The target is a four-helix bundle copper-binding protein from a Euryarchaeota archaeon.

Target sequence: MNEAQRTDRENLIDRCIQDCRICHSVCVATLSHCLRMGGEHADERHIIALQDCADLCKLSEDALIRSSDMMERICRLCGDVCISCAESCESFKDDRSMALCAETCRTCADSCRKLSRASEAYGSRLTSFS

Starting nanobody, numbered sequentially along its chain: QVQLQESGGGLVQAGGSLRLSCVASGRTDATDNMVWFRQAPGKERKFVAAIILGVTRYAESVKGRFTISRDNAKNTVHLQMNSLKPEDTAVYYCHSIDLSGGLFYWGKGTQVTVSS

The two are predicted to dock like this:
């Protein structure tokens, strides 16, 4: 049957778990690819963005699976990190692996954003420090 | 080590169908994580469809019209393209991702041309 028979929130959690698992794996694989390529691919800022995204996606997946009270806050940060990583990957216009990583990160960010509550209002408070 | 060969492209009228195949050689797990991208002349590559870690995904522009599937016995991934539109005209590429080694492979592409 379709997902309409479960709560919308339960479906969002399941989708976010899937997306975080995939994003973690793709970011780790992409980090290895970038180190192997060298040059601009191995730029410190780009490598850190990939590592941060991989770490937050794994943390988010685990928190969602255990229904942590922190899961929404963790996913909100994960969404921000995934967007930063996607932007970093998109700067490589001729690399198909970067295009895949960027798409994967944006999909994960979208799921994380939908799950986290009132991210726009909370984001307004957070942007006062950046 | 892994080689990918796309096939099944061609010229088709709008509303028609094509079935693309991507045959992998070199490793039996090469079709575990597969992605289709497309690129029209002078345009950026665009995501089309993927199977990654057992999950299928589709770009919004093709959802409901395209179906990705995998035939493990033949080490092949297919993209069934129905209700084709002129904007689907592009070279279609398959990618394979070896998540265990961080290795990415891609094919040479197959041309799809949809006439109005």
């Amino acid at each position: 049957m379709n997902e309409a028979q479960r709560t919308d929130r339960e479906n969002l959690i399941d989708r976010c778990i899937q997306d975080c698992r995939i994003c973690h794996s793709v970011c780790v694989a992409t980090l290895s690819h970038c180190l192997r390529m060298g040059g601009e691919h191995a730029d410190e800022r780009h490598i850190i963005a990939l590592q941060d995204c991989a770490d937050l996606c794994k943390l988010s997946e685990d928190a969602l699976i255990r229904s942590s009270d922190m899961m929404e806050r963790i996913c909100r940060l994960c969404g921000d990190v995934c967007i930063s990583c996607a932007e970093s990957c998109e700067s490589f216009k001729d690399d198909r692996s970067m295009a895949l990583c960027a798409e994967t990160c944006r999909t994960c960010a979208d799921s994380c954003r939908k799950l986290s509550r009132a991210s726009e209002a909370y984001g307004s408070r957070l942007t006062s420090f950046s | 080590q892994v080689q990918l060969q796309e096939s099944g492209g061609g010229l088709v009228q709008a509303g028609g169908s094509l079935r693309l195949s991507c045959v992998a050689s070199g490793r039996t797990d090469a079709t575990d994580n597969m992605v289709w991208f497309r690129q029209a002349p002078g345009k950026e590559r665009k995501f089309v469809a993927a199977i990654i870690l057992g999950v299928t995904r589709y770009a919004e522009s093709v959802k409901g019209r395209f179906t990705i599937s995998r035939d493990n016995a033949k080490n092949t991934v297919h993209l069934q393209m129905n209700s084709l539109k002129p904007e689907d005209t592009a070279v279609y590429y398959c990618h394979s991702i070896d998540l265990s080694g961080g290795l990415f492979y891609w094919g040479k592409g197959t041309q799809v041309t949809v006439s109005s």

All structures and binding effects described here were computed, and none was measured.

## Step 1: position 99

Mutating L to Q at position 99 in CDR3 was expected to reduce affinity sharply relative to the starting design, which remained the template, the best design so far. The leucine had rested against target S25 and V26, whereas the variant could not be placed reliably on the target. A polar amide was probably a poor substitute for a hydrocarbon beside V26.

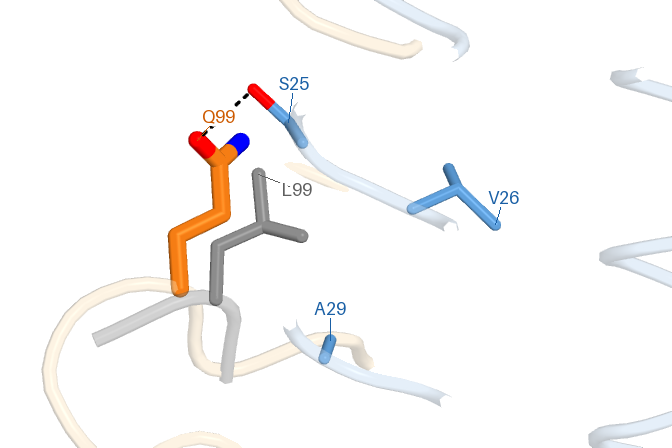
L to Q at binder position 99 near target S25, V26 and A29, with the old side chain gray, the new one orange and target residues blue. The close-ups each come from a single predicted structure, whose polar contacts are dashed; the description keeps to bonds found in a majority of the models.

## Step 2: positions 55 and 103

V to T at position 55 in CDR2, with L to F at position 103 in CDR3, left predicted affinity about the same, and the template was kept. Threonine, similar in shape to valine, stayed against target I22 and traded packing on Q18 for a hydrogen bond to R21. Binder F103 lay against target R36, which leucine had only grazed, while binder R57 came near the like charge of target R15. Gains and losses may have cancelled.

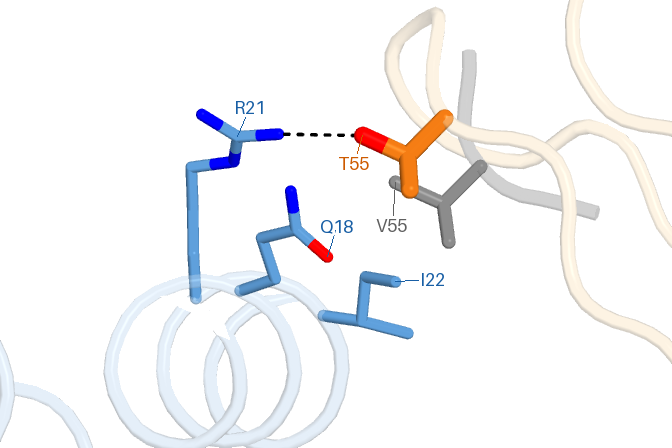
V to T at binder position 55, with target Q18, R21 and I22.

## Step 3: position 55

V to G at position 55 was expected to reduce affinity and was not kept. Valine had covered target Q18 and I22, but glycine, lacking a side chain, only brushed Q18. The lost nonpolar contact was the likely cost.

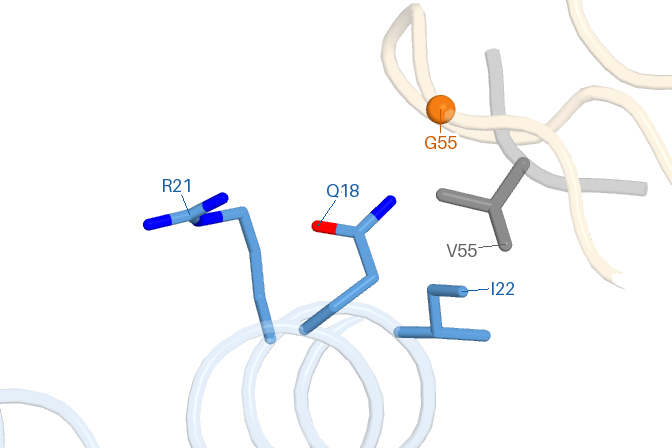
V to G at binder position 55, with target Q18, R21 and I22.

## Step 4: position 35

With V to W at position 35 in CDR1, affinity was expected to rise, and this variant became the template. Valine had reached only target L100, while the larger indole spanned both L100 and V26. Bridging these hydrophobic residues apparently outweighed the contacts lost between binder L99 and target V26 and between binder F104 and target A29.

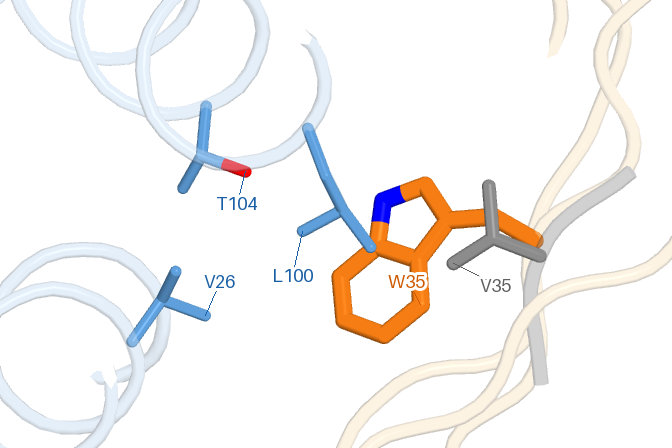
V to W at binder position 35, with target V26, L100 and T104.

## Step 5: positions 57 and 99

R to M at position 57 in CDR2 and L to F at position 99 together brought a large predicted loss of affinity, so neither was kept. In the template, binder R57 had packed against and hydrogen-bonded to target T107, and binder L99 had touched target S25. The variant had no dependable binding pose, and this step could not separate the two mutations.

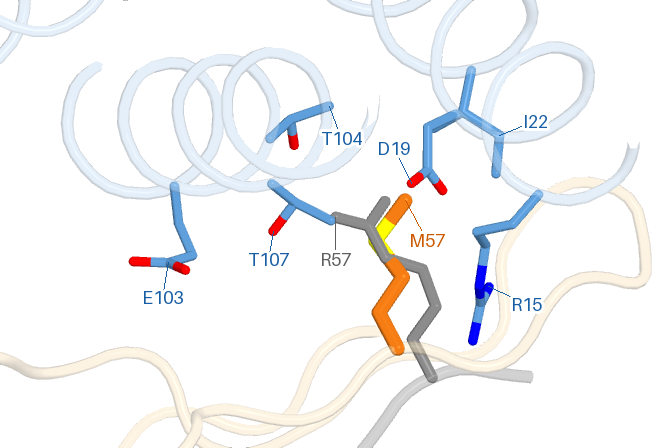
R to M at binder position 57, with target R15, D19, I22, E103, T104 and T107.

## Step 6: position 57

On its own, R to M at position 57 was expected to reduce affinity greatly, and the template stood. Methionine lost the hydrogen bond and packing at target T107 and only skimmed target T104. Binder W35 also came away from target V26. The site seemed to need arginine's charged, hydrogen-bonding tip, and this mutation could have sufficed to explain step 5.

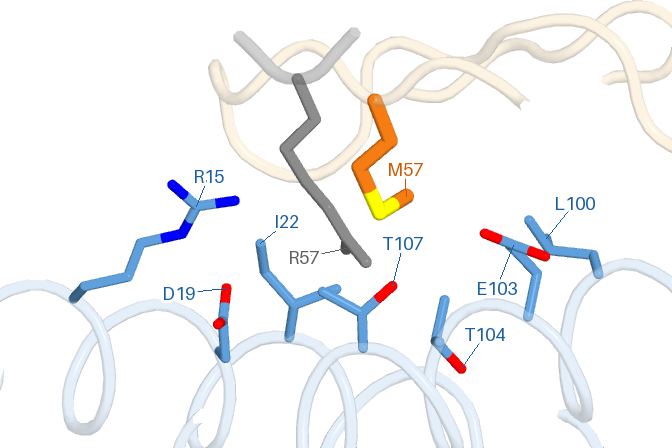
R to M at binder position 57, with target R15, D19, I22, L100, E103, T104 and T107.

## Step 7: positions 53 and 103

Lower affinity was predicted for L to G at position 53 in CDR2 combined with L to Y at position 103, and both were dropped. Binder L53 had packed on target I22 and made a backbone hydrogen bond to R21, whereas glycine merely grazed Q18. Binder Y103 found no lasting contact.

The nanobody shifted, gaining a salt bridge from its E44 to target K93 and contact between its F104 and target A29. However, binder W35 left target V26, and binder V55 left target Q18 and I22, suggesting that the new contacts could not replace this packing.

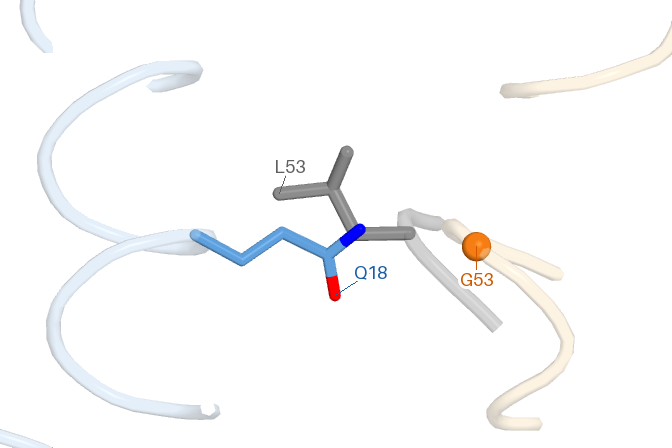
L to G at binder position 53 near target Q18, with the old binder laid onto the new pose.

## Step 8: positions 55 and 99

Pairing V to G at position 55 with L to F at position 99 was expected to reduce affinity, leaving the template unchanged. Glycine lost the packing on target Q18 and I22. Phenylalanine spread across target I22, S25, V26 and A29, where leucine had touched only S25. Binder W35 also reached target I22, and binder F104 reached A29. Given step 3, the glycine was the likelier liability.

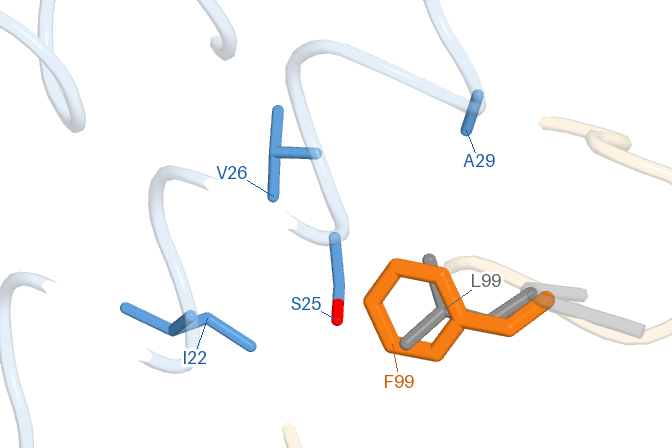
L to F at binder position 99, with target I22, S25, V26 and A29.

## Step 9: positions 55 and 95

V to Q at position 55, with H to Y at position 95 in CDR3, caused a steep fall in predicted affinity and was set aside. Glutamine hydrogen-bonded to target Q18 but left I22, while tyrosine lay against target R96 as histidine had. Binder W35, R57 and I97 lost their packing on target V26, T107 and L100, respectively. New contacts from binder F37, E44 and L53 apparently did not compensate, though neither mutation could be singled out.

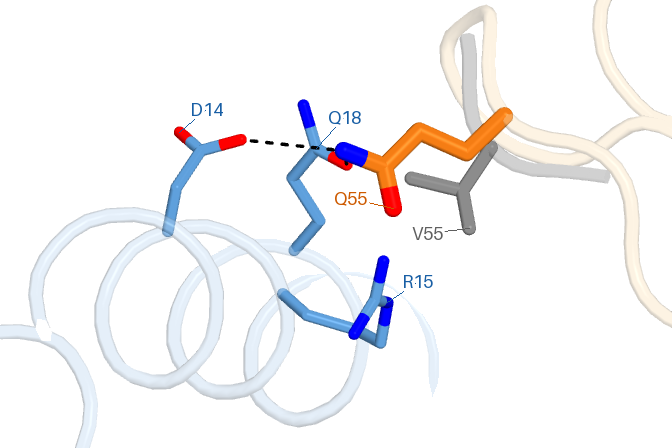
V to Q at binder position 55 near target D14, R15 and Q18, with the old binder laid onto the new pose.

## Step 10: positions 97 and 99

Two CDR3 mutations, I to L at position 97 and L to F at position 99, were expected to enhance affinity and were both carried into a new template. Binder L97 kept contact with target V26 and exchanged L100 for A29, while binder F99 covered target V26 as well as S25. Binder R57 moved from target T107 toward R15 and hydrogen-bonded to Q18. Fuller hydrophobic coverage around V26 plausibly helped, but the credit belonged to the pair.

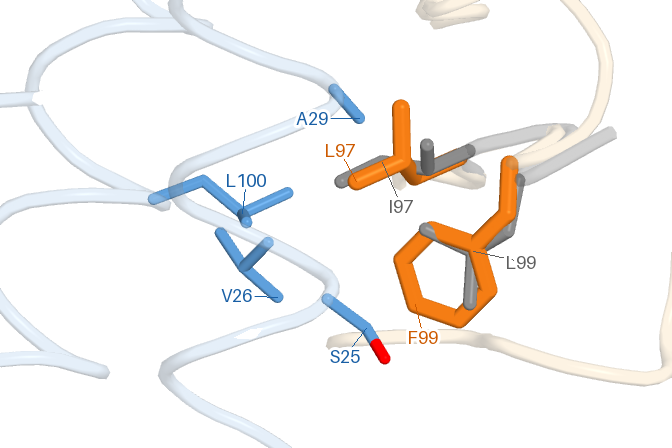
I to L at binder position 97 and L to F at position 99, with target S25, V26, A29 and L100.

## Step 11: positions 97 and 104

Reverting L to I at position 97 while mutating F to M at position 104 in CDR3 was expected to reduce affinity, so the template was retained. Isoleucine returned from target A29 to L100. Methionine kept phenylalanine's contacts with target T30, H33 and S97 but swapped L100 for A29, and binder H95 picked up L100. These modest exchanges did not clearly explain the decline.

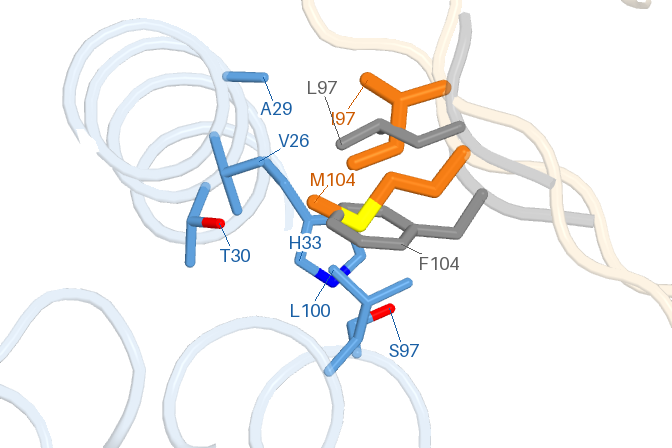
F to M at binder position 104 and L to I at position 97, with target V26, A29, T30, H33, S97 and L100.

## Step 12: positions 57 and 100

Predicted affinity dropped heavily with R to M at position 57 and S to D at position 100 in CDR3, and neither was adopted. No trustworthy pose emerged. Despite lying near the positive target R15, binder R57 had formed a salt bridge with target D19 and a hydrogen bond to Q18, which methionine could not reproduce. Binder S100 had lacked any steady contact, so the aspartate's role was unclear.

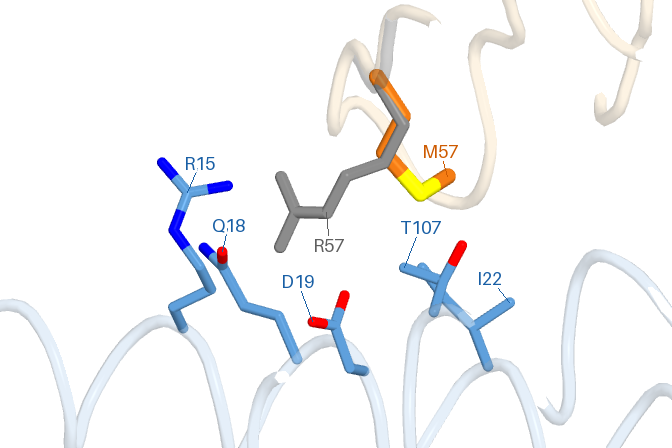
R to M at binder position 57, laid onto the earlier design's pose, with target R15, Q18, D19, I22 and T107.

## Step 13: positions 55 and 100

V to G at position 55 alongside S to D at position 100 was expected to reduce affinity severely, and the template was kept. The variant had no reliable pose. Glycine removed the side chain that had lain on target Q18 and I22, but it had cost less in steps 3 and 8. The aspartate may therefore have added harm, although the templates differed.

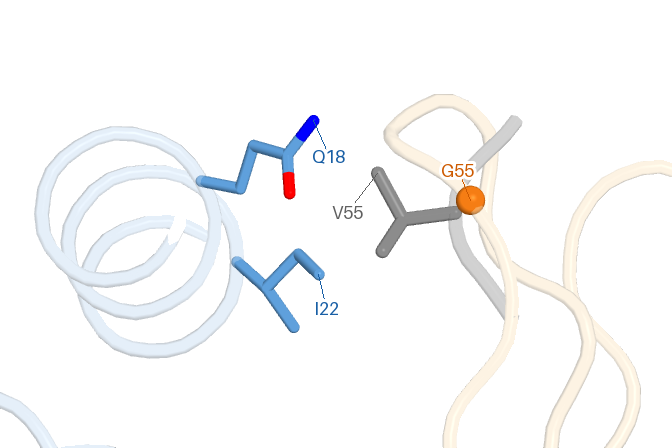
V to G at binder position 55, laid onto the earlier design's pose, with target Q18 and I22.

## Step 14: positions 52 and 99

A large reduction in affinity was expected from I to N at position 52 in CDR2 with F to A at position 99, and both were discarded. Binder I52 had sat against target I22, and binder F99 against target S25 and V26. Making one polar and the other small probably stripped too much hydrophobic surface, and the variant could not be positioned with confidence.

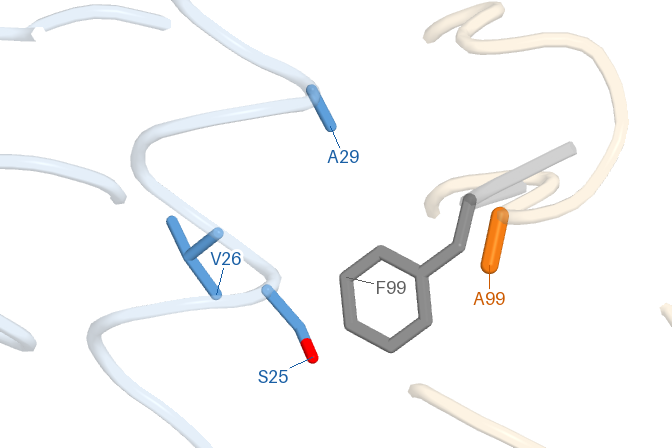
F to A at binder position 99, laid onto the earlier design's pose, with target S25, V26 and A29.

## Step 15: position 55

V to L at position 55 was expected to reduce affinity, so valine stayed. Leucine kept contact with target Q18 but lost I22. Hydrophobicity alone was evidently not enough, and the compact, beta-branched shape shared by valine and threonine seemed to fit better.

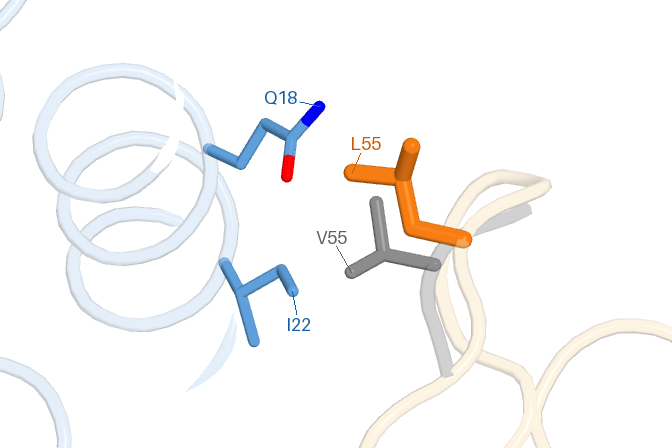
V to L at binder position 55, with target Q18 and I22.

## Step 16: positions 53 and 104

L to W at position 53 and F to T at position 104 were together expected to enhance affinity, making this variant the template. Tryptophan kept the contact with target I22 and extended to S25. Threonine gave up target T30 and H33, stayed against S97 and L100, reached R96 and hydrogen-bonded to S97.

Binder W35 gained packing and a hydrogen bond at target E103, and binder F37 met target A99. Binder R57 left target R15 and Q18, and binder L97 left A29. A closer fit along the target helix carrying S97 and E103 may have helped, but neither mutation was tested alone.

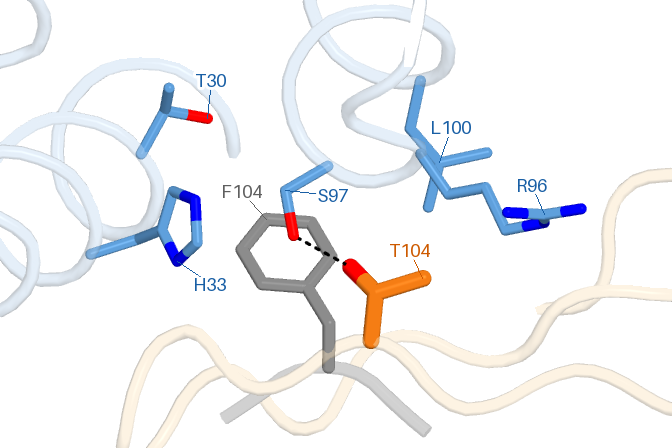
F to T at binder position 104, with target T30, H33, R96, S97 and L100.

## Step 17: positions 102 and 103

For G to F at position 102 and L to Y at position 103, both in CDR3, predicted affinity was much lower, and the template was retained. Glycine had made only glancing contacts, while phenylalanine packed on target A29 and made a backbone hydrogen bond to R36. Tyrosine lost leucine's faint contact with R36. Binder W35 lost target V26 and binder T104 lost target R96, suggesting that the bulkier loop disturbed neighbouring packing.

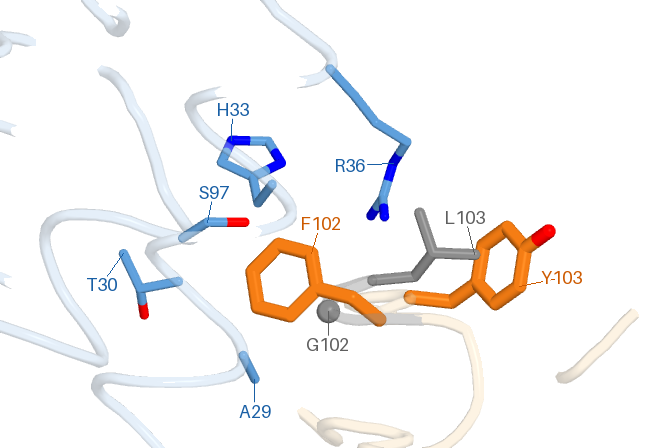
G to F at binder position 102 and L to Y at position 103, with target A29, T30, H33, R36 and S97.

## Final design

The best design came from step 16. It carried V to W at position 35, L to W at 53, I to L at 97, L to F at 99 and F to T at 104. Its interface was modelled with confidence, and its predicted affinity was far above that of the start.

Final sequence: QVQLQESGGGLVQAGGSLRLSCVASGRTDATDNMWWFRQAPGKERKFVAAIIWGVTRYAESVKGRFTISRDNAKNTVHLQMNSLKPEDTAVYYCHSLDFSGGLTYWGKGTQVTVSS

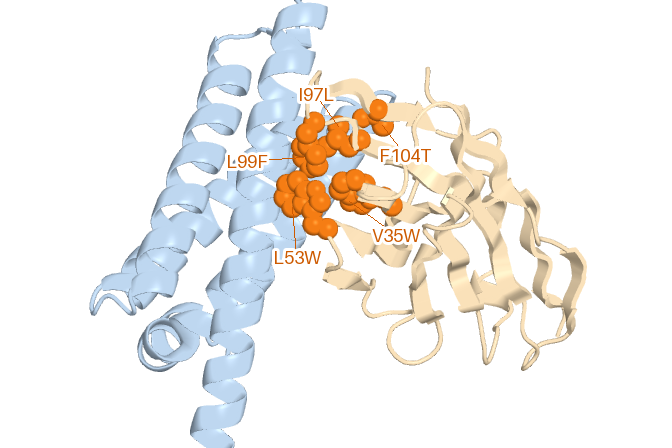
The final complex, with the target pale blue, the binder pale orange and side chains that differ from the start as orange spheres.

## What the predictions favored

The predictions favored hydrophobic coverage of target I22, V26 and L100. Binder W35 bridged V26 and L100 and was the only mutation to improve predicted affinity alone. Binder L97 and F99 covered target V26, while binder I52, W53 and V55 gathered around target I22. Position 55 suited a small beta-branched side chain.

Polar contacts bordered this patch. Position 57 favored arginine, which in the final model formed salt bridges with target D19 and E103. Binder T104 hydrogen-bonded to target S97, and the backbone of binder G101 to target R36. Binder F37, R45, F47, H95 and W106 lined the target helix from R96 to E103.

The predictions argued against methionine at binder position 57, glutamine at 99, and glycine or leucine at 55. Asparagine at 52, glycine at 53, glutamine at 55, tyrosine at 95 or 103, alanine at 99, aspartate at 100, phenylalanine at 102 and methionine at 104 appeared only in unfavorable pairs, so the case against each was weaker. New contacts did not pay off in any variant where binder W35 lost its hold on target V26.